Our target is a response regulator from a Cyclobacteriaceae bacterium, possibly just one domain of the protein: MSKVLLVDDEEDICILLSQILAKEGFETTYVLNLEDARERLSTERYDSAFIDLNLPDGIGSQLIPLIKEKDSDTKVIVISAFDSGLAKASKEGADYLIKKPFSRSIVLSALNDLDLR

Our starting design is a minibinder of 77 residues: QPTLEEALAAAREDPEPFRAALRAKGFLADLSDEELAELFVPLWEKGALRVVAASPDDPRAVVFRLGDTVFELRPAQ

Structure prediction before any mutation:
């Protein structure tokens, strides 16, 4: 079963995204801040990660090198409301970029484009 | 104060206020009515969706909060 880490400080978004991904057969774990994301990454490998850039304790793209050092094959999807943040995340090694607002169909397209389903 | 069952029944009767609240948060306008109902339960159970007021002018209207967004539900007539 493919494992997905979700990192977003809006728990309602995490719950929504978890429901979508679970219907596609993914095992999801979500955390609401960078510190908890670092803890999860220290103990577990994921097949993909959805990361919001604006977190209460820092910029989510800080996770990209940690994720890639754990497993360079892990696909990183960055979500942001801002074009500048998305461009920076791409330069930092993000595999896919989603701009807010987004829909279920956009999430499913990202999974297809990354060959995760 | 409504129970989960009463709140969910109201959301099933008229899913559009809930759908609009999700859209205002930048998320997923394209869920079916059934998918919205399925989502309502975990949001309620986790406390991400909660009742914040009843309308004094309409005892059937209940104000919900989803994060920083509010919406009202009323049973169908």
């Amino acid at each position: 079963m493919s494992k997905v880490l979700l990192v977003d400080d809006e728990e309602d978004i995490c719950i929504l995204l978890s429901q979508i991904l679970a219907k596609e057969g993914f095992e999801t774990t979500y955390v609401l801040n960078l510190e908890d994301a670092r803890e999860r990454l220290s103990t577990e490998r994921y097949d993909s990660a959805f990361i919001d850039l604006n977190l209460p304790d820092g910029i989510g793209s800080q996770l990209i090198p940690l994720i890639k050092e754990k497993d360079s094959d892990t696909k990183v999807i960055v979500i942001s409301a801002f074009d500048s943040g998305l461009a920076k995340a791409s330069k930092e090694g993000a595999d896919y970029l989603i701009k807010k607002p987004f829909s279920r169909s956009i999430v499913l397209s990202a999974l297809n484009d990354l060959d995760l389903r | 104060q409504p129970t989960l069952e009463e709140a969910l029944a109201a959301a099933r009767e008229d899913p559009e206020p809930f759908r609009a609240a999700l859209r205002a948060k930048g998320f997923l306008a394209d869920l079916s009515d059934e998918e919205l109902a399925e989502l309502f339960v975990p949001l309620w159970e986790k406390g991400a969706l909660r009742v914040v007021a009843a309308s004094p002018d309409d005892p059937r209207a209940v104000v919900f909060r989803l994060g920083d967004t509010v919406f009202e539900l009323r049973p169908a007539q």

The site centres on a helical face of the target. Its acidic Glu10, Glu11 and Asp12 lie at one end, followed by hydrophobic Ile13, Ile15, Leu16 and Ile20, polar Gln19 and basic Lys23. Alongside, a target loop from Pro101 to Ser103 leads into a helix bearing Arg104 and Ser105. The binder meets this surface mainly with its second and third helices and the loop between them.

All the structures and outcomes here come from computational prediction, and real binding may differ. We change only the binder, and compare each variant with the baseline, meaning the best design so far.

## Variant 1: Lys25Arg

Lys25Arg is likely to be very detrimental to binding, relative to the starting baseline. Lys25, on the binder's second helix, forms salt bridges with the target's Glu10 and Asp12. Arginine keeps the positive charge, but ends in a broader, flatter group. The complex can no longer be modelled reliably, and the original contacts do not explain why such a conservative change costs so much. We keep the starting design.

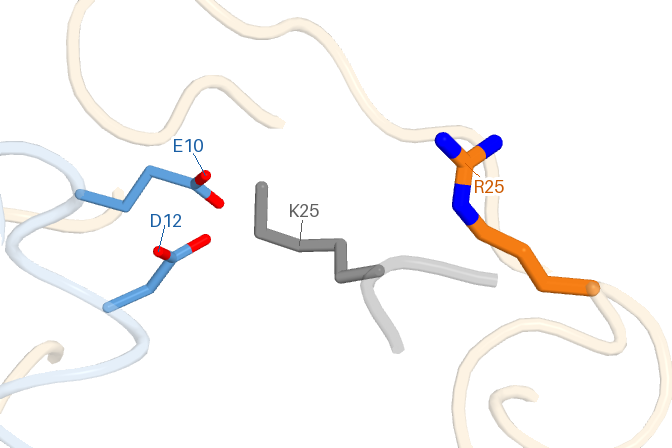
Lys25Arg laid onto the baseline pose near target Glu10 and Asp12, with the old side chain gray, the new one orange and target residues blue. Dashes in these pictures mark polar contacts in a single prediction; a bond that most other predictions lack is treated as absent in the text.

## Variant 2: Leu28Glu

Basically, Leu28Glu pushes predicted binding sharply downward. Leu28 sits in the binder's connecting loop, resting against the target's Phe102 and Ser103 and hydrogen bonding to Phe102, backbone to backbone. With glutamate, no dependable arrangement emerges. Plausibly, a carboxylate is costly to strip of water and a poor partner for an aromatic ring, so leucine stays.

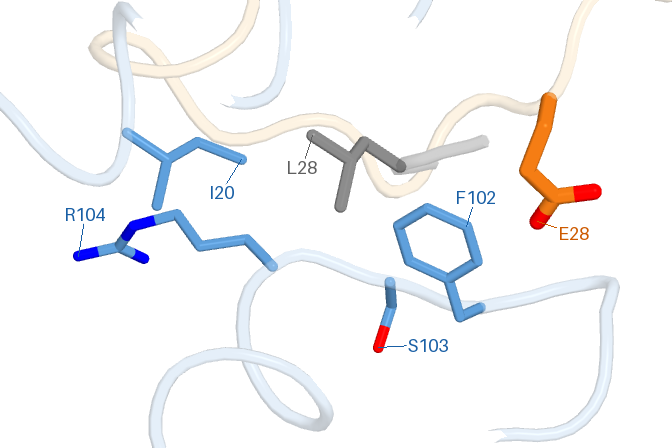
Leu28Glu overlaid on the baseline pose, with target Ile20, Phe102, Ser103 and Arg104.

## Variant 3: Gly26Ile

The Gly26Ile variant, set against the baseline, is expected to be a much weaker binder. Gly26, in the same loop, also makes a backbone hydrogen bond with the target's Phe102. Glycine can adopt backbone angles that are difficult for branched isoleucine, and it needs very little room. Either property could matter here, although the variant's placement is too uncertain to tell. We keep glycine.

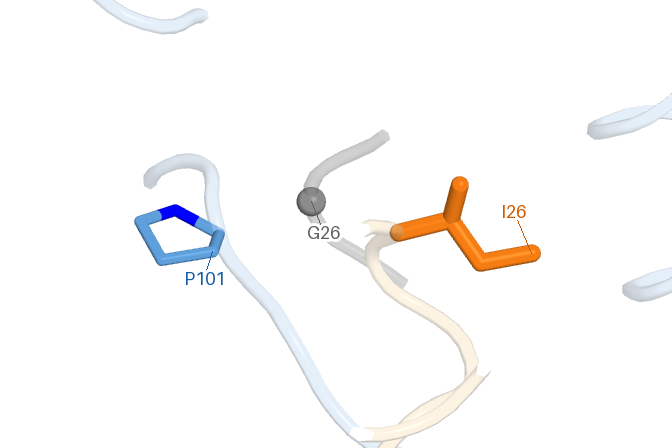
Gly26Ile superimposed on the baseline pose beside target Pro101.

## Variant 4: Leu22Ile/Asp30Gln

For Leu22Ile/Asp30Gln, the prediction is a large regression from the baseline. Leu22, on the second helix, has no lasting contact with the target. Asp30, in the loop, hydrogen bonds to the backbone of the target's Arg104 and Ser105, and to the Ser105 side chain. Longer, neutral glutamine may fit that spot badly, while isoleucine could disturb the binder's helix. We have no trustworthy pose and cannot separate the effects, and neither change is kept.

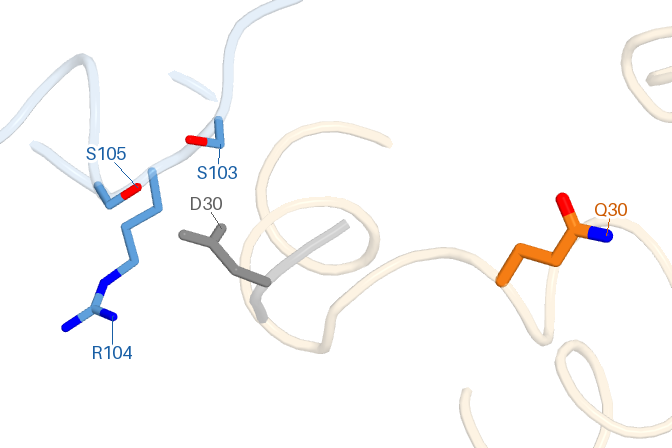
Asp30Gln laid onto the baseline pose, with target Ser103, Arg104 and Ser105.

## Variant 5: Asp30Asn

Asp30Asn is likely to be detrimental to binding, relative to the baseline. Asparagine is about the size of aspartate, but replaces an acceptor oxygen with a donor group and removes the charge. The target's Arg104 and Ser105 lie at the start of a helix, where exposed backbone NH groups typically welcome a carboxylate. Poorer capping of that helix is a reasonable inference, though the new geometry is unresolved. Asp30 remains.

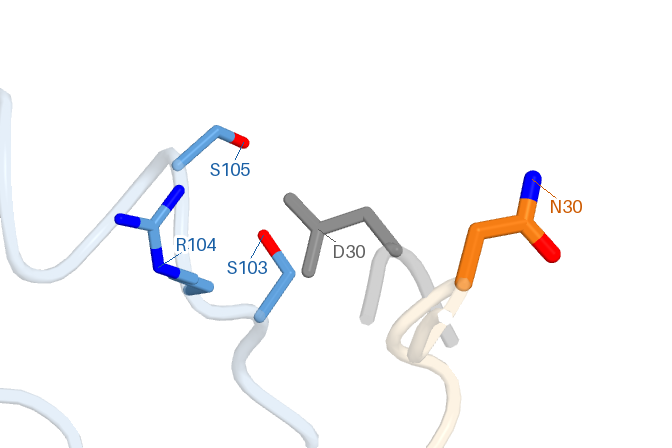
Asp30Asn beside target Ser103, Arg104 and Ser105.

## Variant 6: Leu28Phe/Glu35Asp

Basically, Leu28Phe/Glu35Asp drives predicted binding far downward. Phenylalanine puts a rigid ring where leucine meets the target's Phe102 and Ser103. On the binder's third helix, aspartate shortens the side chain that forms a salt bridge with the target's Arg104. Crowding, lost reach or both could be responsible, but the variant settles into no convincing pose. The baseline stands.

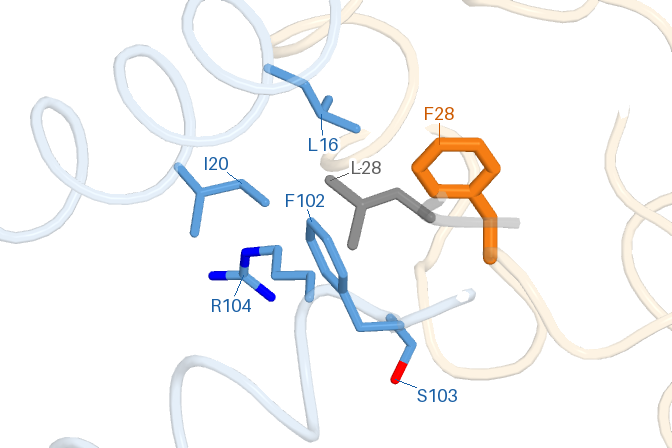
Leu28Phe among target Leu16, Ile20, Phe102, Ser103 and Arg104.

## Variant 7: Ala48Val/Leu49Ala

The Ala48Val/Leu49Ala variant, set against the baseline, is predicted to be a stronger binder. Both positions lie in a loop after the third helix. Ala48 touches only the target's Asp12, whereas valine also reaches Glu11 and Ile15. Position 49 makes no consistent target contact with either side chain. Farther away, the binder's Asp30 gains contact with the target's Ser103 and uses its own backbone to hydrogen bond to Arg104.

Valine's extra nonpolar surface is an appealing explanation, but the changes arrive together, so we cannot credit either alone. Both go into the new baseline.

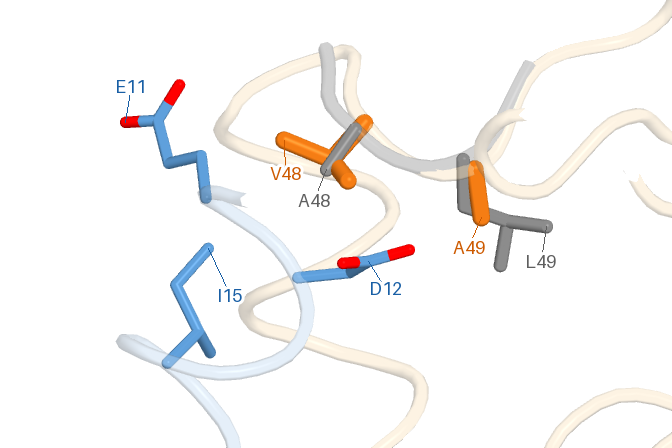
Ala48Val/Leu49Ala with target Glu11, Asp12 and Ile15.

## Variant 8: Leu28Asn/Val48Arg

With Leu28Asn/Val48Arg, we get a predicted step back from the baseline. Arg48 retains valine's contacts and adds salt bridges with the target's Glu11 and Asp12. Asn28 keeps the backbone bond to the target's Phe102 and the contact with Pro101, but gives up leucine's packing against Phe102 and Ser103. The binder's Phe27 also loses the target's Leu16 and Arg104, while its Leu22 and Leu43 pick up Leu16.

Weaker loop packing may outweigh the new charge pairing, although we cannot judge Arg48 by itself. We discard both changes.

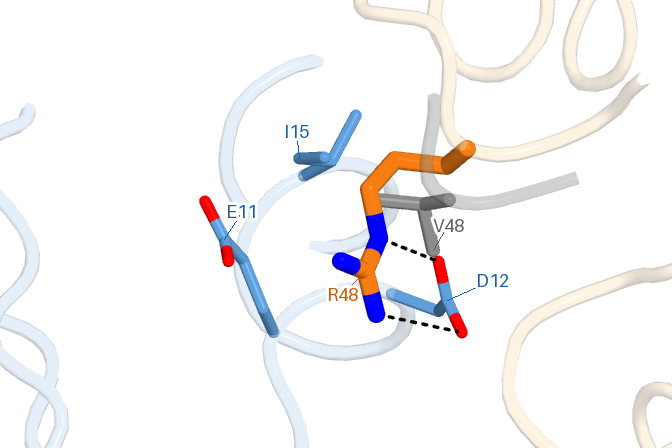
Val48Arg next to target Glu11, Asp12 and Ile15.

## Variant 9: Lys46Asn

Lys46Asn is likely to hurt binding, relative to the baseline. Lys46, on the third helix, lies against the target's Ile15, and asparagine still touches that residue. The only loss is a distant one, between the binder's Asp30 and the target's Ser103, so the contacts explain little. Perhaps lysine's long hydrocarbon stem covers isoleucine better, or supports the binder's helix better. Lysine stays.

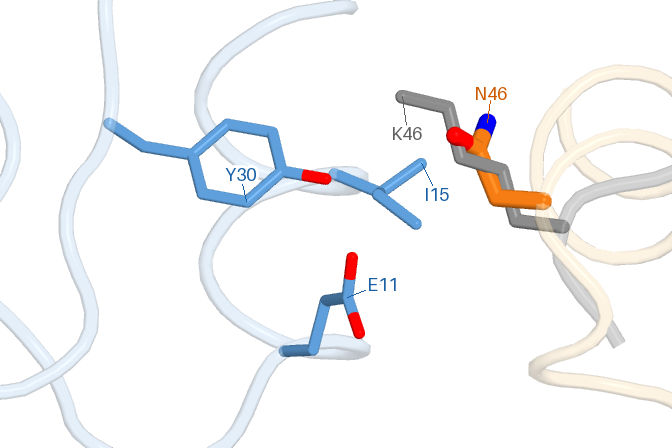
Lys46Asn with target Glu11, Ile15 and Tyr30.

## Variant 10: Arg60Glu

Basically, Arg60Glu leaves predicted binding about where it is. Position 60 lies in a binder loop away from the interface, and neither side chain keeps any contact with the target. That probably explains why even a charge reversal is tolerated. With nothing gained, the baseline retains arginine.

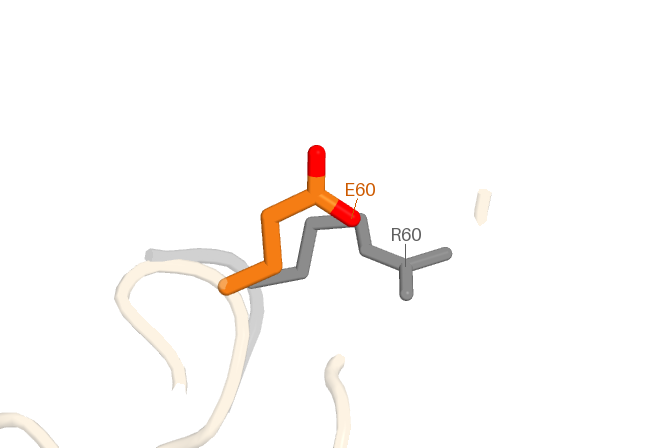
Arg60Glu, with no target residue near enough to be drawn.

## Variant 11: Glu35Lys/Glu38Tyr

The Glu35Lys/Glu38Tyr variant, set against the baseline, is expected to bind far more weakly. These glutamates on the third helix pair with the target's Arg104 and Lys23, respectively. Lysine brings a like charge toward Arg104, and tyrosine offers Lys23 a bulky, neutral ring. No reliable complex results. Lost charge complementarity is a plausible cause, though we cannot apportion it between the positions. Both glutamates remain.

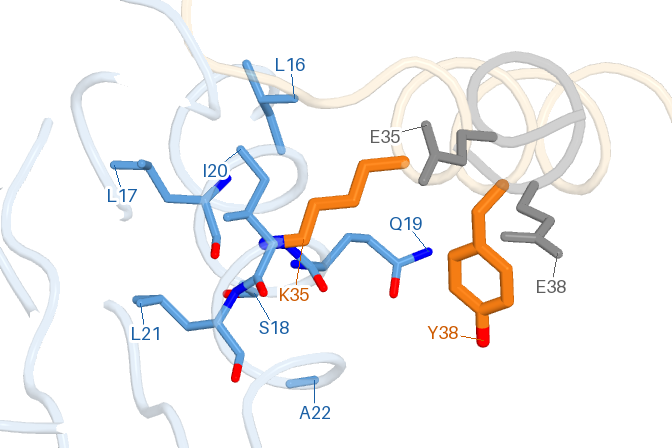
Glu35Lys/Glu38Tyr overlaid on the baseline pose, along the target stretch from Leu16 to Ala22.

## Variant 12: Leu39Asn

For Leu39Asn, the predicted result is a decline from the baseline. Leu39, on the third helix, nestles against the target's Ile15, Leu16 and Gln19, and asparagine loses Ile15. The binder's Phe27 shifts too, leaving the target's Ile20, Ser103 and Arg104 for Asp12 and Ile13, while its Leu28 reaches Leu16. This suggests that leucine both covers hydrophobic surface and helps keep the neighbouring loop in position. We keep Leu39.

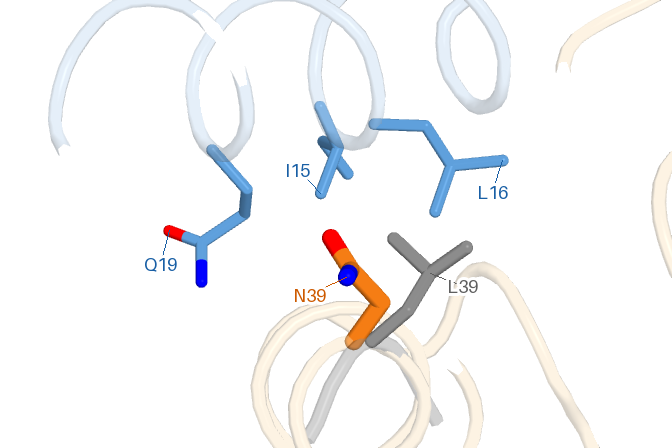
Leu39Asn against target Ile15, Leu16 and Gln19.

## Variant 13: Phe27Leu/Leu39Ile

Phe27Leu/Leu39Ile is likely to be highly detrimental to binding, relative to the baseline. Phe27, in the connecting loop, spans both parts of the site, touching the target's Leu16 and Ile20 as well as Phe102, Ser103 and Arg104. Leucine is smaller and lacks the flat ring, while isoleucine at 39 moves a branch closer to the backbone. Both are hydrophobic, yet the binder's position becomes uncertain. Shape seems to matter in at least one of these places, and we keep neither change.

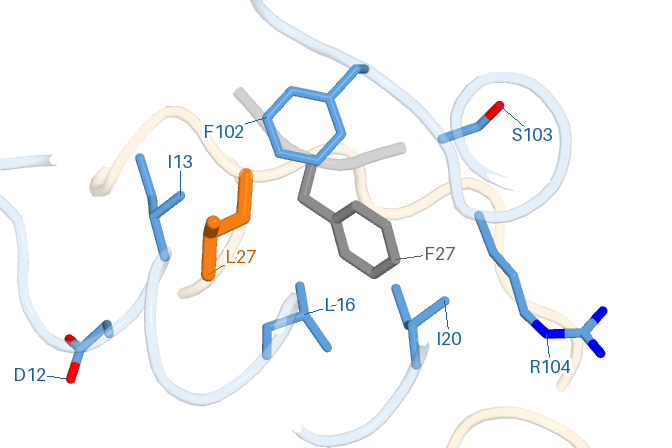
Phe27Leu with target Asp12, Ile13, Leu16, Ile20 and Phe102 through Arg104.

## Variant 14: Phe27Trp

Basically, Phe27Trp sends predicted binding steeply downward. Tryptophan preserves aromatic character, but adds a fused ring and a polar NH. The space that phenylalanine occupies between the target's Leu16, Ile20 and Phe102 may not accommodate that shape. This remains an inference, because the variant yields no credible pose. Phe27 stays.

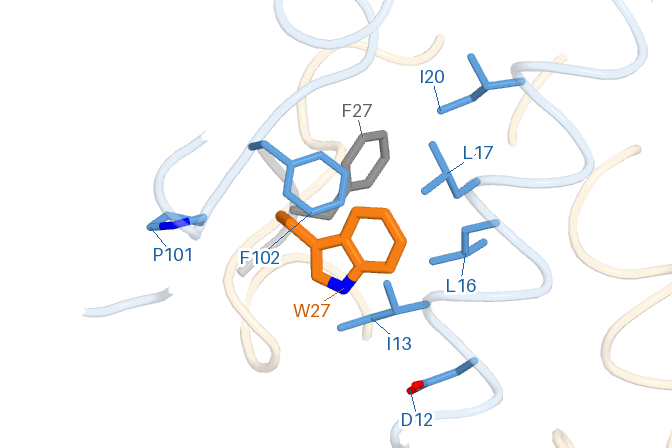
Phe27Trp among target Asp12, Ile13, Leu16, Leu17, Ile20, Pro101 and Phe102.

## Variant 15: Pro42Arg

The Pro42Arg variant, set against the baseline, is predicted to be a much stronger binder. Pro42, on the third helix, touches the target's Ile15 and Gln19. Arginine maintains those contacts and adds a hydrogen bond to Gln19. The backbones of the binder's Glu35 and Leu39 now bond to that glutamine too, although the bond from Asp30's backbone to the target's Arg104 disappears.

Arginine offers a long stem for packing and a polar tip for hydrogen bonding. Replacing proline also restores a backbone NH, which may let the helix settle better against the target. Arg42 joins the baseline.

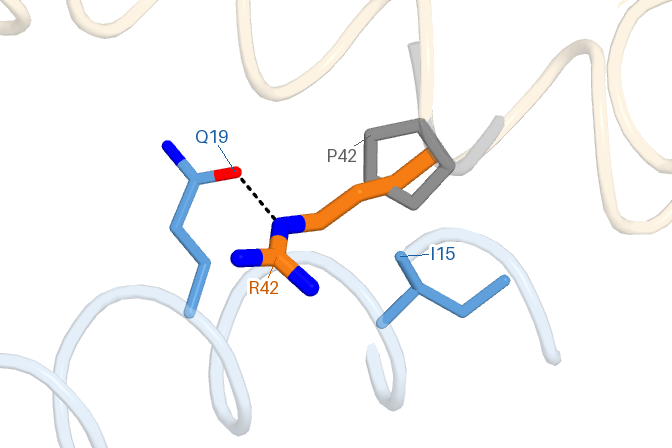
Pro42Arg beside target Ile15 and Gln19.

## Variant 16: Asp30Asn

Asp30Asn, now alongside Arg42, comes out as a large predicted regression from the baseline. Here aspartate rests against the target's Ser103 and Arg104 and still hydrogen bonds to the start of the target helix at Arg104 and Ser105. As before, asparagine leaves the complex poorly defined. Seeing a loss in both backgrounds strengthens the inference that the carboxylate matters, and we retain it.

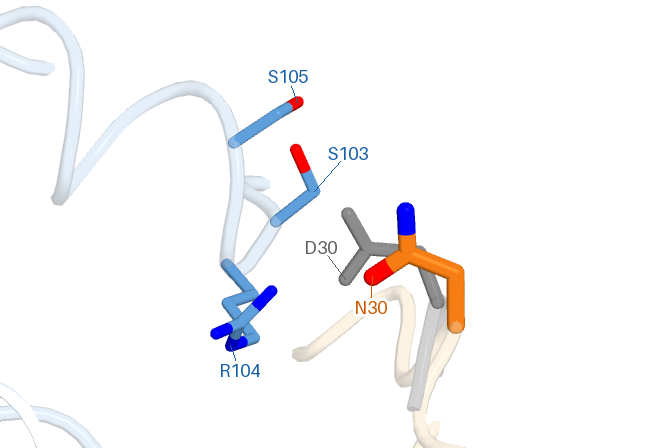
Asp30Asn with target Ser103, Arg104 and Ser105.

## Variant 17: Phe27His/Leu66Phe

Phe27His/Leu66Phe is likely to damage binding severely, relative to the baseline. Smaller, more polar histidine touches only the target's Ile13 and Leu16, giving up Ile20 and Phe102 through Arg104. The binder's Gly26 also loses its backbone bond to the target's Phe102. Position 66, on the binder's second strand, meets the target's Asp12 with either side chain. The contacts point toward a loosened loop, though Phe66 may contribute as well. The baseline is unchanged.

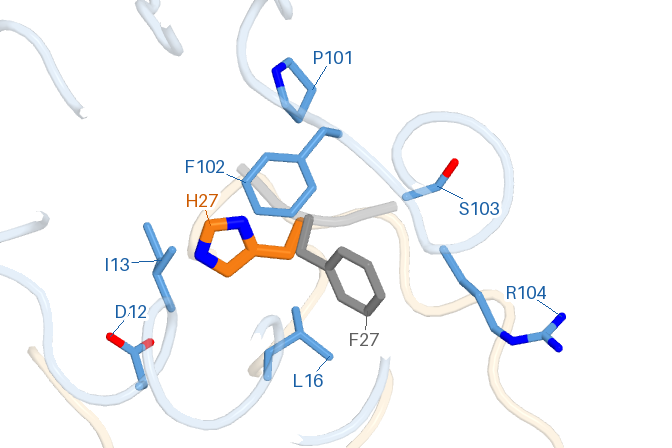
Phe27His near target Asp12, Ile13, Leu16 and Pro101 through Arg104.

## Variant 18: Lys25Arg

Basically, Lys25Arg pushes predicted binding upward in this background. Arginine preserves the salt bridges with the target's Glu10 and Asp12, while lysine's packing against Asp12 and Ile13 drops away, so the contacts do not explain the gain.

Remember that the same change is strongly unfavorable in the starting design. Perhaps Arg42, Val48 and Ala49 between them steady the interface enough for arginine's broader head to fit. What we learn is that a change's effect can depend on its context. Arg25 enters the baseline.

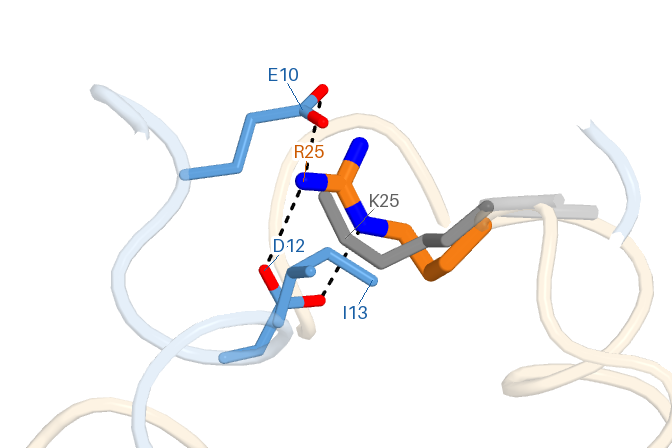
Lys25Arg with target Glu10, Asp12 and Ile13.

## Variant 19: Arg25Leu/Phe27Tyr

The Arg25Leu/Phe27Tyr variant, set against the baseline, is expected to be a far weaker binder. Leu25 touches the target's Asp12, but cannot form salt bridges with it or with Glu10. Tyr27 retains most of phenylalanine's packing, exchanging the contact with the target's Arg104 for a hydrogen bond to its backbone. The binder's Glu38 also loses touch with the target's Gln19. Removing the positive charge is a likely cause, but tyrosine is not tested alone and may share the cost. Neither change is kept.

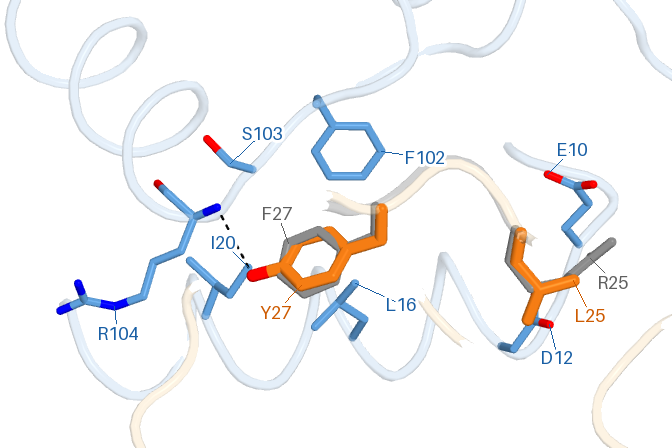
Arg25Leu/Phe27Tyr with target Glu10, Asp12, Leu16, Ile20 and Phe102 through Arg104.

## What this target wants from a binder

The best design overall carries Lys25Arg/Pro42Arg/Ala48Val/Leu49Ala. Its interface is modelled with confidence, and it is predicted to bind far better than the starting design.

Here is its sequence: QPTLEEALAAAREDPEPFRAALRARGFLADLSDEELAELFVRLWEKGVARVVAASPDDPRAVVFRLGDTVFELRPAQ

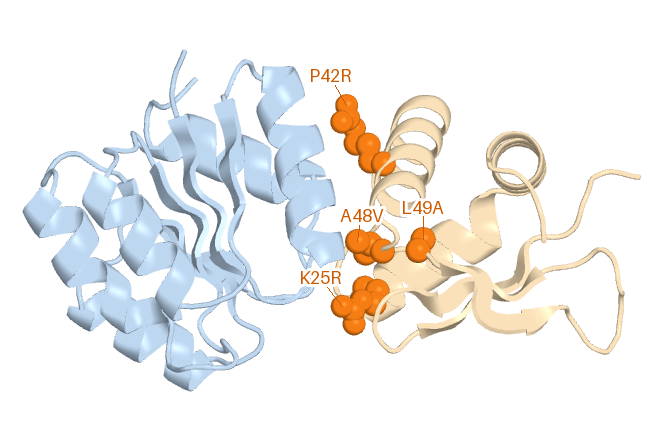
The whole final complex, with the target pale blue, the binder pale orange and the side chains that differ from the start as orange spheres.

In the binder's connecting loop, the predictions favor a close fit. Gly26 and Leu28 pair their backbones with the target's Phe102, Phe27 fills the space beside the target's Leu16 and Ile20, and Asp30 caps the target helix at Arg104 and Ser105.

Along the target's helical face, they favor Leu39 against Ile15 and Leu16, and the long stem of Lys46 over Ile15. The largest predicted gain comes from Arg42, which combines packing with a hydrogen bond to the target's Gln19. Val48 extends the contact surface, though its support comes only in combination with Ala49.

Around the edges, the predictions favor complementary charges. That means a basic residue at 25 facing the target's Glu10 and Asp12, with arginine preferred only in the later background. It also seems to mean glutamates at 35 and 38 facing the target's Arg104 and Lys23, although these are never changed singly.

The predictions argue against branched bulk at 26, a larger ring at 27, polar replacements for the leucines at 28 and 39, and loss of the carboxylate at 30. On this target, they also advise against trading the loop's fit for extra salt bridges elsewhere.